# Fitting a minibinder to a Lachnospiraceae cell wall hydrolase

The surface this binder covers is a mostly helical patch on a cell wall hydrolase from Lachnospiraceae, where tryptophans, isoleucines and a phenylalanine lie alongside negatively charged glutamates. A three-helix minibinder of 66 residues meets it mainly through its second and third helices.

Target sequence: MFLDELVKEEQENDPNISTAVAQERISETDSTNIWWLSCTLYHECRSLNDEAQIAVASVIMNRVKSDKFPNTIFEVLIQPGQYAFVNDEIIWGEPDERAIKNAEYVYWNGSQISENVLFQAEFLQGSGVWKQIDNQYFCYE

Starting binder sequence: METPKERRRRELEEEVRKELARRGLTNVPDELIYAAAIVAAKYGSVDQAIDRLIDQRRRFRRLRNR

In silico complex, binder last:
């Protein structure tokens, strides 16, 4: 969706705001999404290599696009039993520069893995393993 | 059915909204209000939760711009 279309949508939701205010809100939305994603990478896989972090972020983006999951990063992350948010660890870890770079890369470029890879855990799930990275299994739906 | 933990979170969200309004902070996305409520449940203080989130977002912005 192009920036002009996003600005029009924001102004439809709040018709008294200027174009500049709408653009600022869109920029804040992207910044907040990258923040959530980077915190999650830091909390879930700060000790793993870049390939693993990109795969974890890619699973989150795949879920956002899937009709089987919520359609925002935040709602995906707060699903019960899925990520640390439900264990009162949300926002406790400060992301480092590496987690931020990996989150930003995946956020702007989209998922770097097959869109039907929807699971990541220390155990097998779904219909088969796409890849194992360290102790993490990335699995097809 | 809403659990006691979920009810407390919703009540803390309302307290967060009141405190943000008192500080003159309007336009705060609902997801940040939710996050502040989670932090407030841990700290026992809405004021401290908001301060911590502001500090964390400020640090995030600095690291992102490096």
């Amino acid at each position: 969706m192009f920036l002009d279309e996003l600005v029009k949508e924001e102004q439809e939701n709040d018709p008294n705001i200027s174009t500049a205010v709408a653009q600022e809100r869109i920029s804040e939305t992207d910044s907040t999404n990258i923040w959530w994603l980077s915190c999650t990478l830091y909390h879930e896989c700060r000790s793993l290599n870049d390939e693993a972090q990109i795969a974890v972020a890619s699973v989150i983006m795949n879920r956002v696009k899937s009709d089987k999951f919520p359609n925002t990063i935040f709602e995906v992350l707060i699903q019960p039993g899925q990520y640390a948010f439900v264990n009162d660890e949300i926002i406790w870890g400060e992301p480092d520069e590496r987690a931020i770079k990996n989150a930003e890369y995946v956020y702007w470029n989209g998922s770097q893995i097959s869109e039907n890879v929807l699971f990541q855990a220390e155990f097998l799930q779904g219909s088969g393993v796409w890849k194992q990275i360290d102790n993490q299994y990335f699995c097809y739906e | 059915m809403e659990t006691p933990k979920e009810r407390r979170r919703r009540e803390l969200e309302e307290e967060v909204r009141k405190e943000l309004a008192r500080r003159g902070l309007t336009n705060v996305p609902d997801e940040l209000i939710y996050a502040a409520a989670i932090v407030a449940a841990k700290y026992g203080s809405v004021d401290q939760a908001i301060d911590r989130l502001i500090d964390q977002r400020r640090r995030f912005r600095r690291l992102r711009n490096r």

All structures and binding changes here are computed, not measured in the lab. Each round edits the best design so far and is compared with it.

## Round 1: Thr26→Pro

Does predicted binding go up, go down or stay flat with Thr26→Pro?

Result: Flat. Neither side chain makes steady contact with the target from this binder loop. Elsewhere, binder Arg52 leaves target Trp92 at no apparent cost. Threonine stays.

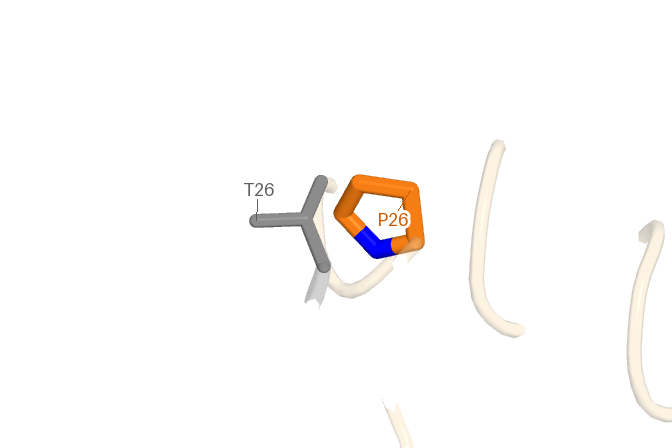
Thr26→Pro, with the old side chain gray and the new one orange; target residues, blue in close-ups, are too distant to appear here. Only one of the repeated predictions is pictured each time, with dashes for its possible hydrogen bonds; the text counts only contacts that most of the models share.

## Round 2: Glu31→Ile

Is modelled binding worse or better with Glu31→Ile?

Result: Worse. On helix 2, glutamate rests against target Phe74, whereas isoleucine meets target Trp36. Binder Phe60 gains target Pro95, but binder Tyr34 and Arg64 lose target Ile78 and Ile100, respectively. Those losses may outweigh the gains, and the edit is dropped.

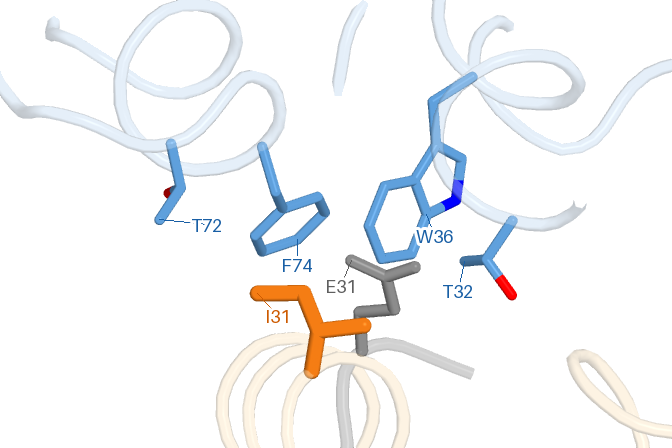
Glu31→Ile beside target Thr32, Trp36, Thr72 and Phe74.

## Round 3: Leu32→Ile

Does Leu32→Ile give better predicted affinity than the best design so far?

Result: Yes, better. This helix 2 position gives up target Trp35 but keeps target Trp36, which now also forms a hydrogen bond with binder Glu31. Binder Arg57 settles against target Thr32. Isoleucine branches closer to the backbone than leucine, perhaps letting its neighbours fit better. The edit is kept.

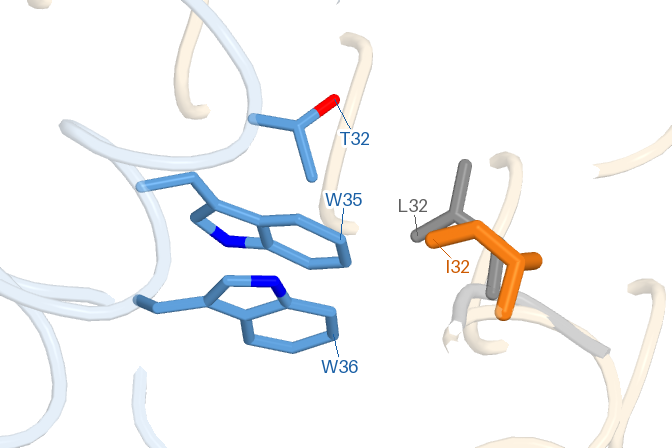
Leu32→Ile with target Thr32, Trp35 and Trp36.

## Round 4: Ile54→Ala, Gln56→Lys and Arg61→Leu

Do these helix 3 edits help or harm predicted binding?

Result: They help. Position 54 has no steady contact before or after. Gln56 lies against target Trp92 and Glu94, hydrogen bonding to the former's backbone, while lysine only grazes that area. Leu61 forfeits arginine's salt bridge to target Glu28, and binder Arg57 loses its packing with target Thr32. These losses do not explain the gain, and no single edit can take credit. All three carry forward.

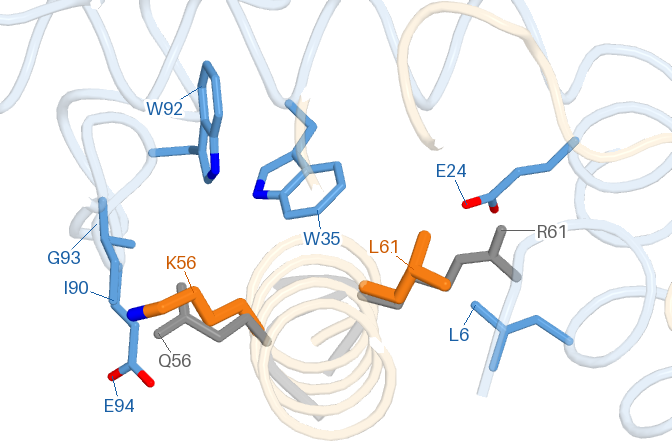
Gln56→Lys and Arg61→Leu near target Trp35, Trp92 and Glu94, with the old binder laid onto the new pose.

## Round 5: Ala54→Pro

How does Ala54→Pro rate for predicted binding?

Result: Very harmful, most likely. Alanine has no steady target contact, yet with proline the binder cannot be placed reliably. Proline lacks the backbone hydrogen that a helix uses for bonding, so it probably distorts helix 3. Alanine stays.

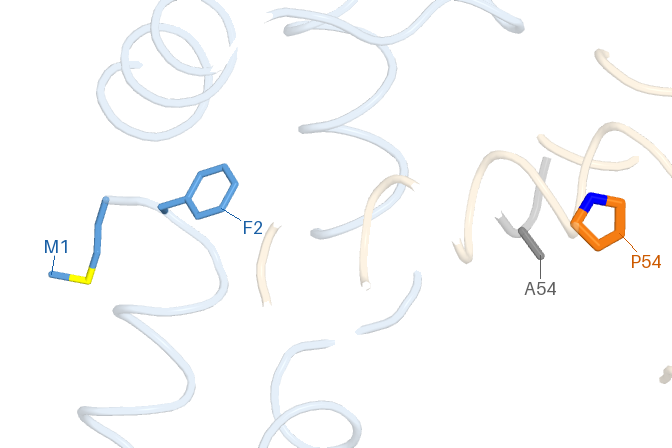
Ala54→Pro near target Met1 and Phe2.

## Round 6: Leu20→Tyr, Glu31→Ala and Arg57→Ala

Is this combination predicted to strengthen or weaken binding?

Result: Predicted to weaken it greatly, with no trustworthy pose to inspect. Leu20, on helix 1, has no steady contact to lose. The alanines, however, remove side chains that engage target Trp36 and Phe74 (from Glu31) and target Trp35 (from Arg57). That is a plausible cause, though the effects cannot be separated. None is kept.

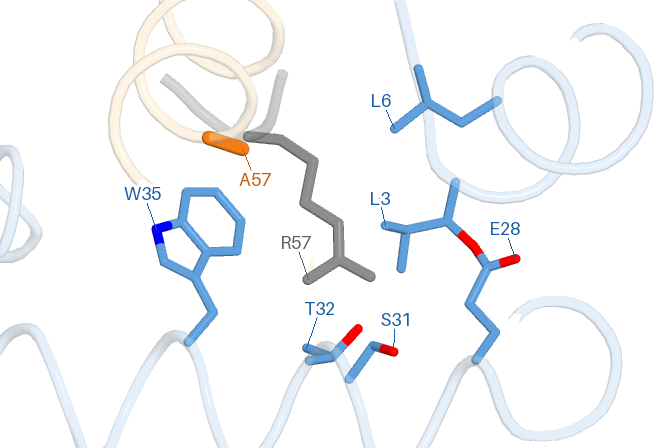
Arg57→Ala near target Ser31, Thr32 and Trp35, with the variant laid onto the earlier design's pose.

## Round 7: Leu53→Val

Up, down or flat: where does Leu53→Val send computed binding?

Result: Down. Leucine reaches from helix 3 to target Trp35, and valine, a carbon shorter, only brushes it. Binder Ile32 also loses target Trp36, although binder Val39 gains target Trp92. Reach seems to matter here, and leucine stays.

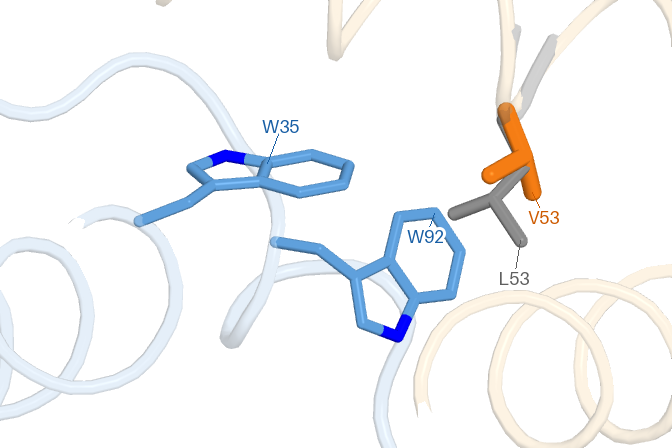
Leu53→Val with target Trp35 and Trp92.

## Round 8: Arg64→Leu

Is binding expected to be worse or better with Arg64→Leu?

Result: Better. Late in helix 3, arginine touches target Ile100 and forms a salt bridge with target Glu104. Leucine instead nestles among target Ile26, Ser31 and Glu104, while binder Val39 picks up target Trp92. Water competes with exposed salt bridges, so compact nonpolar packing may be worth more here. The edit is kept.

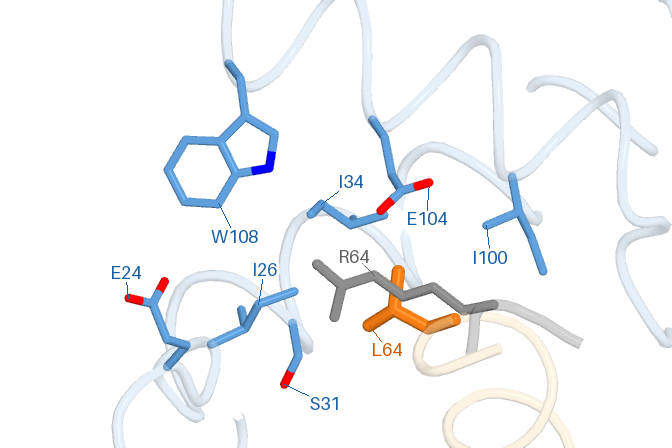
Arg64→Leu among target Ile26, Ser31, Ile100 and Glu104.

## Round 9: Ala35→Val and Ala36→Met

Does this helix 2 pair improve predicted affinity over the best design so far?

Result: Yes. Ala35 touches target Trp92, whereas the larger valine fits against target Trp36, Phe74 and Ile90. Position 36 goes from no steady contact to skimming target Phe2. Better filling of a hydrophobic patch is a likely reason, though neither edit is tested alone. Both carry forward.

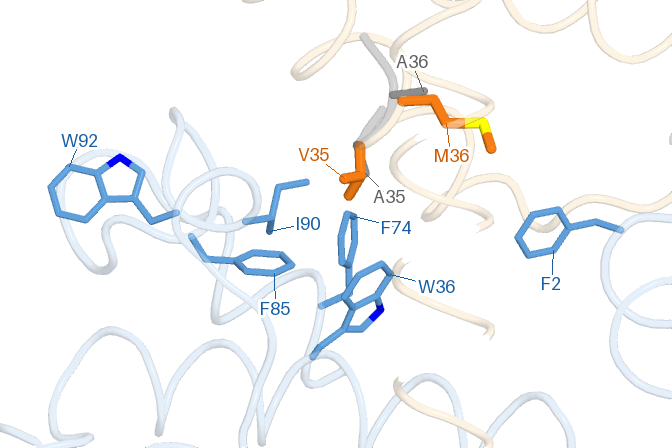
Ala35→Val and Ala36→Met with target Phe2, Trp36, Phe74 and Ile90.

## Round 10: Leu25→Val

Does Leu25→Val help or harm modelled binding?

Result: Neither, really. This loop residue trades packing against target Met1 for glancing contact with target Phe2 and Leu3, suggesting a tolerant edge of the interface. Leucine stays.

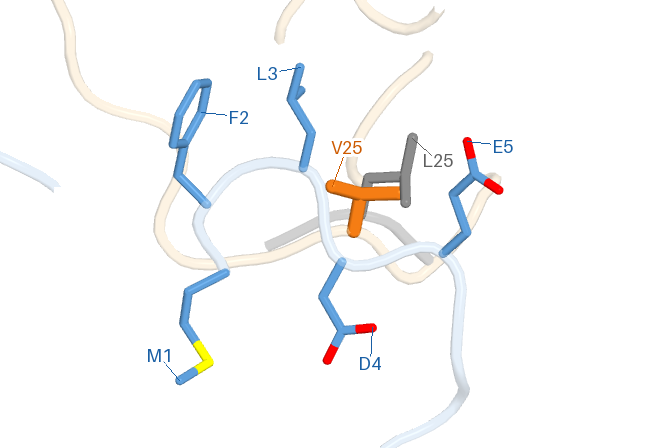
Leu25→Val beside target Met1, Phe2 and Leu3.

## Round 11: Pro29→Asn, Arg57→Leu and Arg58→Ala

How do these edits rate for predicted binding?

Result: Neutral, most likely. Leu57 keeps target Trp35 but loses target Leu3 and arginine's hydrogen bonds to target Ser31 and Thr32. Loop position 29 stays marginal, and position 58 loses a faint touch on target Glu10. New contacts from binder Ile32 to target Trp35 and binder Lys56 to target Ile91 may compensate. None is kept.

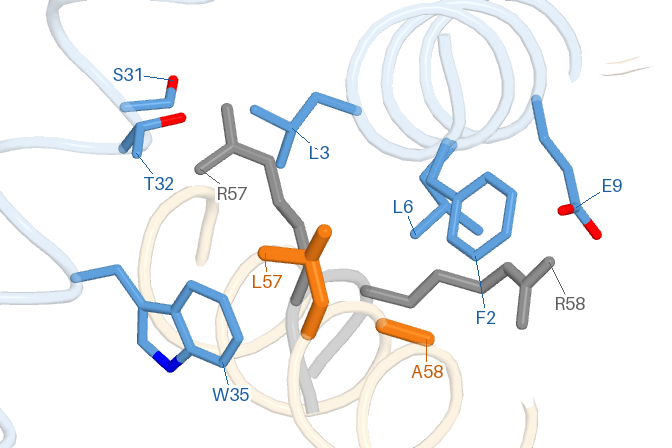
Arg57→Leu and Arg58→Ala near target Leu3, Ser31, Thr32 and Trp35.

## Round 12: Lys5→Arg

Is Lys5→Arg predicted to strengthen or weaken binding?

Result: Neither; predicted binding stays about the same. The swap preserves a positive charge on helix 1 and loses only a slight touch on target Asn87. Lysine stays.

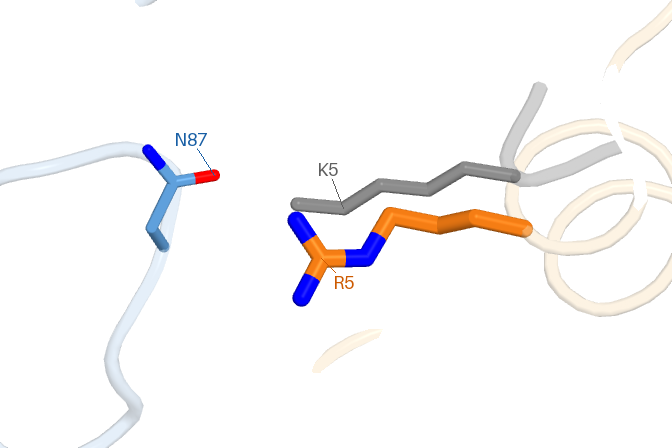
Lys5→Arg near target Asn87.

## Round 13: Leu25→Val and Asn65→Leu

Is computed binding up, down or flat with this pair?

Result: Flat. Position 25 moves from target Met1 to target Leu6, which binder Ile50 also picks up. Unlike asparagine, Leu65 rests on target Ala22 and Arg25, with a backbone hydrogen bond to the latter. Binder Leu64 exchanges target Ser31 for Ile100. Extra contacts need not improve a prediction, and neither edit is kept.

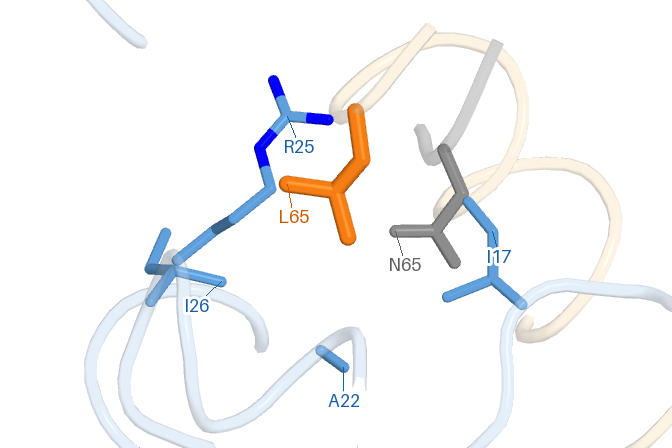
Asn65→Leu with target Ile17, Ala22, Arg25 and Ile26.

## Round 14: Glu31→Leu

Is predicted binding worse or better with Glu31→Leu?

Result: Far worse. Leucine retains target Phe74 but loses glutamate's packing and hydrogen bond with target Trp36, and binder Leu64 slips off target Ile26. Together with round 2, this suggests that position 31 needs a polar tip despite its aromatic surroundings. Glutamate stays.

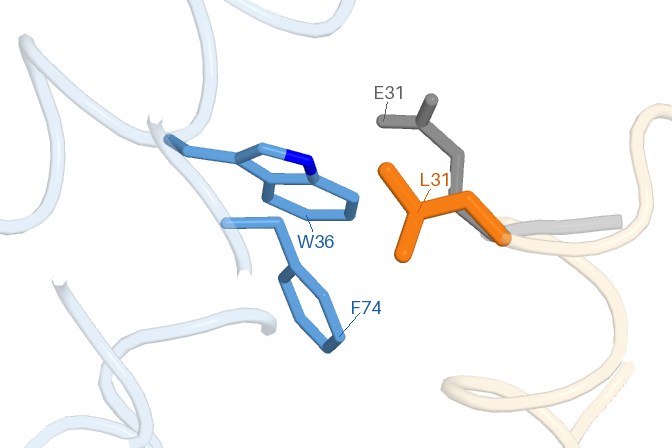
Glu31→Leu beside target Trp36 and Phe74, with the old binder laid onto the new pose.

## Round 15: Phe60→Met

Does Phe60→Met give better modelled affinity than the best design so far?

Result: No, much poorer. Both side chains reach target Ile34, Trp35 and Ile100 from helix 3, and binder Val35 and Lys56 even gain contacts, so the contacts alone do not explain it. Perhaps a rigid, flat ring fills this site better than a flexible chain. Phenylalanine stays.

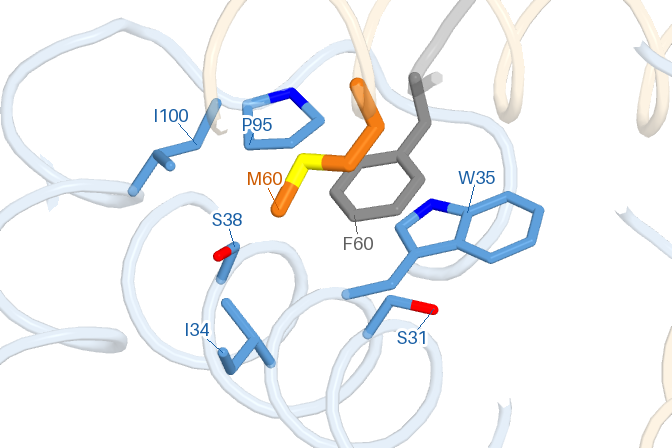
Phe60→Met among target Ile34, Trp35 and Ile100.

## Round 16: Val35→Ala, Lys56→Arg and Leu61→Phe

Does this trio help or harm expected binding?

Result: It harms it badly. Ala35 loses valine's snug fit, only grazing target Trp36 and Ile91. Arg56 gains hydrogen bonds to the backbone of target Ile91 and Trp92, and Phe61 sits more firmly on target Ser31. The whole binder shifts, and its Arg57, Arg59 and Leu64 each lose an interaction, despite gains elsewhere. Poorer hydrophobic filling may contribute, but no edit is isolated. All are dropped.

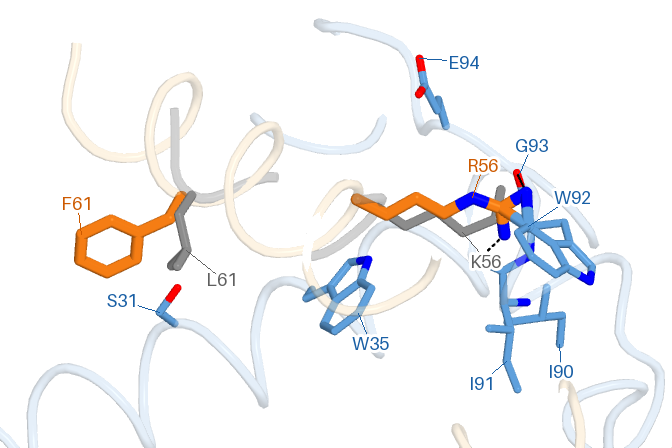
Lys56→Arg and Leu61→Phe with target Ser31, Ile91 and Trp92.

## Round 17: Arg57→Ile

How does Arg57→Ile rate for computed binding?

Result: Harmful, most likely. Isoleucine keeps target Trp35 and swaps target Leu3 for Leu6, but cannot hydrogen bond to target Ser31 and Thr32. Leucine loses those bonds too in the neutral round 11, so either its companion edits compensate or isoleucine's branching suits this helix less well. Arginine stays.

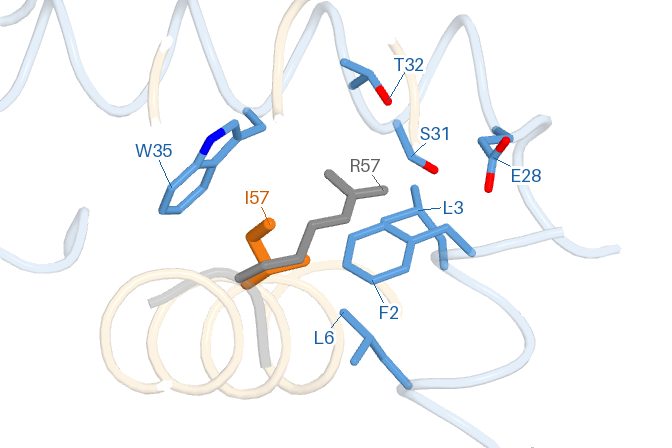
Arg57→Ile near target Leu3, Leu6, Ser31, Thr32 and Trp35.

## Round 18: Lys42→Val, Phe60→Ala and Arg66→Lys

Are these edits predicted to strengthen or weaken binding?

Result: Predicted to weaken it sharply, leaving the binder's placement uncertain. Beforehand, Lys42 on helix 2 skims target Ile91, and the terminal Arg66 forms a salt bridge with target Glu97. Given round 15, removing the Phe60 ring is the leading suspect, though unproven. None is kept.

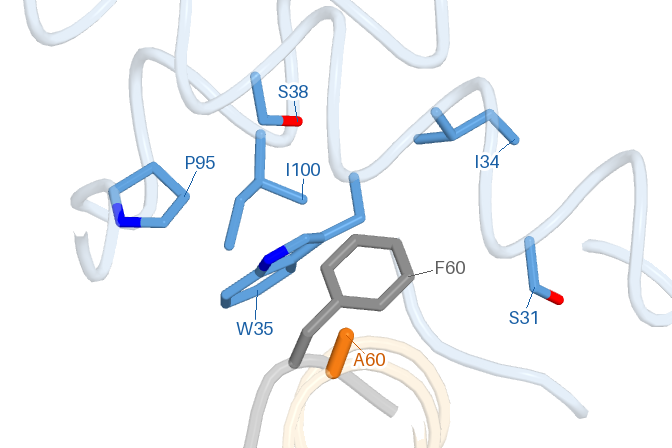
Phe60→Ala with target Ile34, Trp35 and Ile100.

## Round 19: Asn65→Ile

Does Asn65→Ile move predicted binding up or down, or leave it flat?

Result: Flat. At the end of helix 3, asparagine has no steady partner, while isoleucine finds target Val21. Binder Pro29 and Arg57 also engage target Glu28, and binder Ile32 meets target Trp35. These additions bring no clear benefit, so asparagine stays.

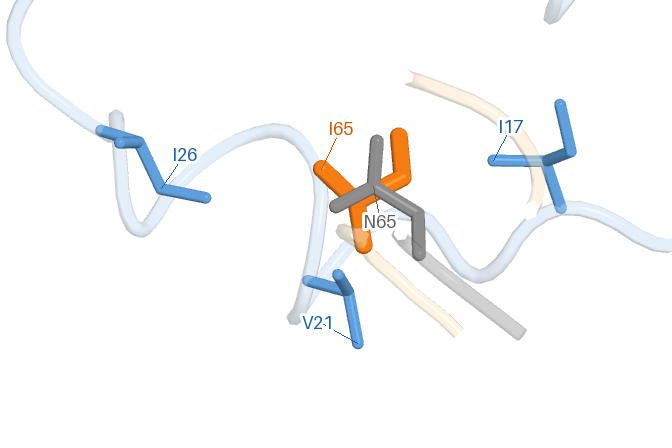
Asn65→Ile near target Ile17, Val21 and Ile26.

## What this target wants from a binder

The best design overall comes from round 9 and carries Leu32→Ile, Ala35→Val, Ala36→Met, Ile54→Ala, Gln56→Lys, Arg61→Leu and Arg64→Leu. Its predicted binding is far better than the starting design's, and its interface is modelled with confidence.

Final binder sequence: METPKERRRRELEEEVRKELARRGLTNVPDEIIYVMAIVAAKYGSVDQAIDRLADKRRRFLRLLNR

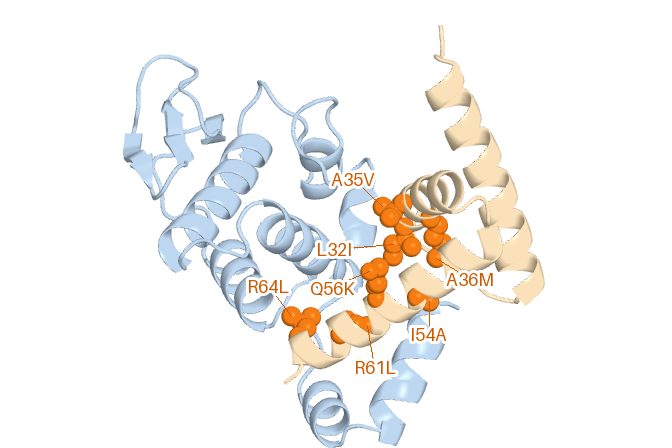
The final complex, with the target pale blue, the binder pale orange and side chains that differ from the start as orange spheres.

The predictions favor closely fitted side chains around target Trp35 and Trp36. On binder helix 2, that means Glu31 hydrogen bonding to target Trp36, with Ile32 beside it. Val35, introduced with Met36, fills the space by target Phe74 and Ile90, and the unedited Tyr34 covers target Phe74 and Ile78.

On binder helix 3, they favor leucine's reach at 53, an aromatic ring at 60 and leucine over arginine at 64. Arg57 combines packing with hydrogen bonds, while Arg59 and the terminal Arg66 pair with target Glu94 and Glu97, though neither salt bridge is tested alone.

The predictions argue against proline within helix 3, aliphatic replacements at 31, valine at 53, isoleucine at 57 and any loss of the ring at 60. The edits tried at binder positions 5, 25, 26 and 65 change little, so fit at the centre appears to matter more than extra contacts at the rim.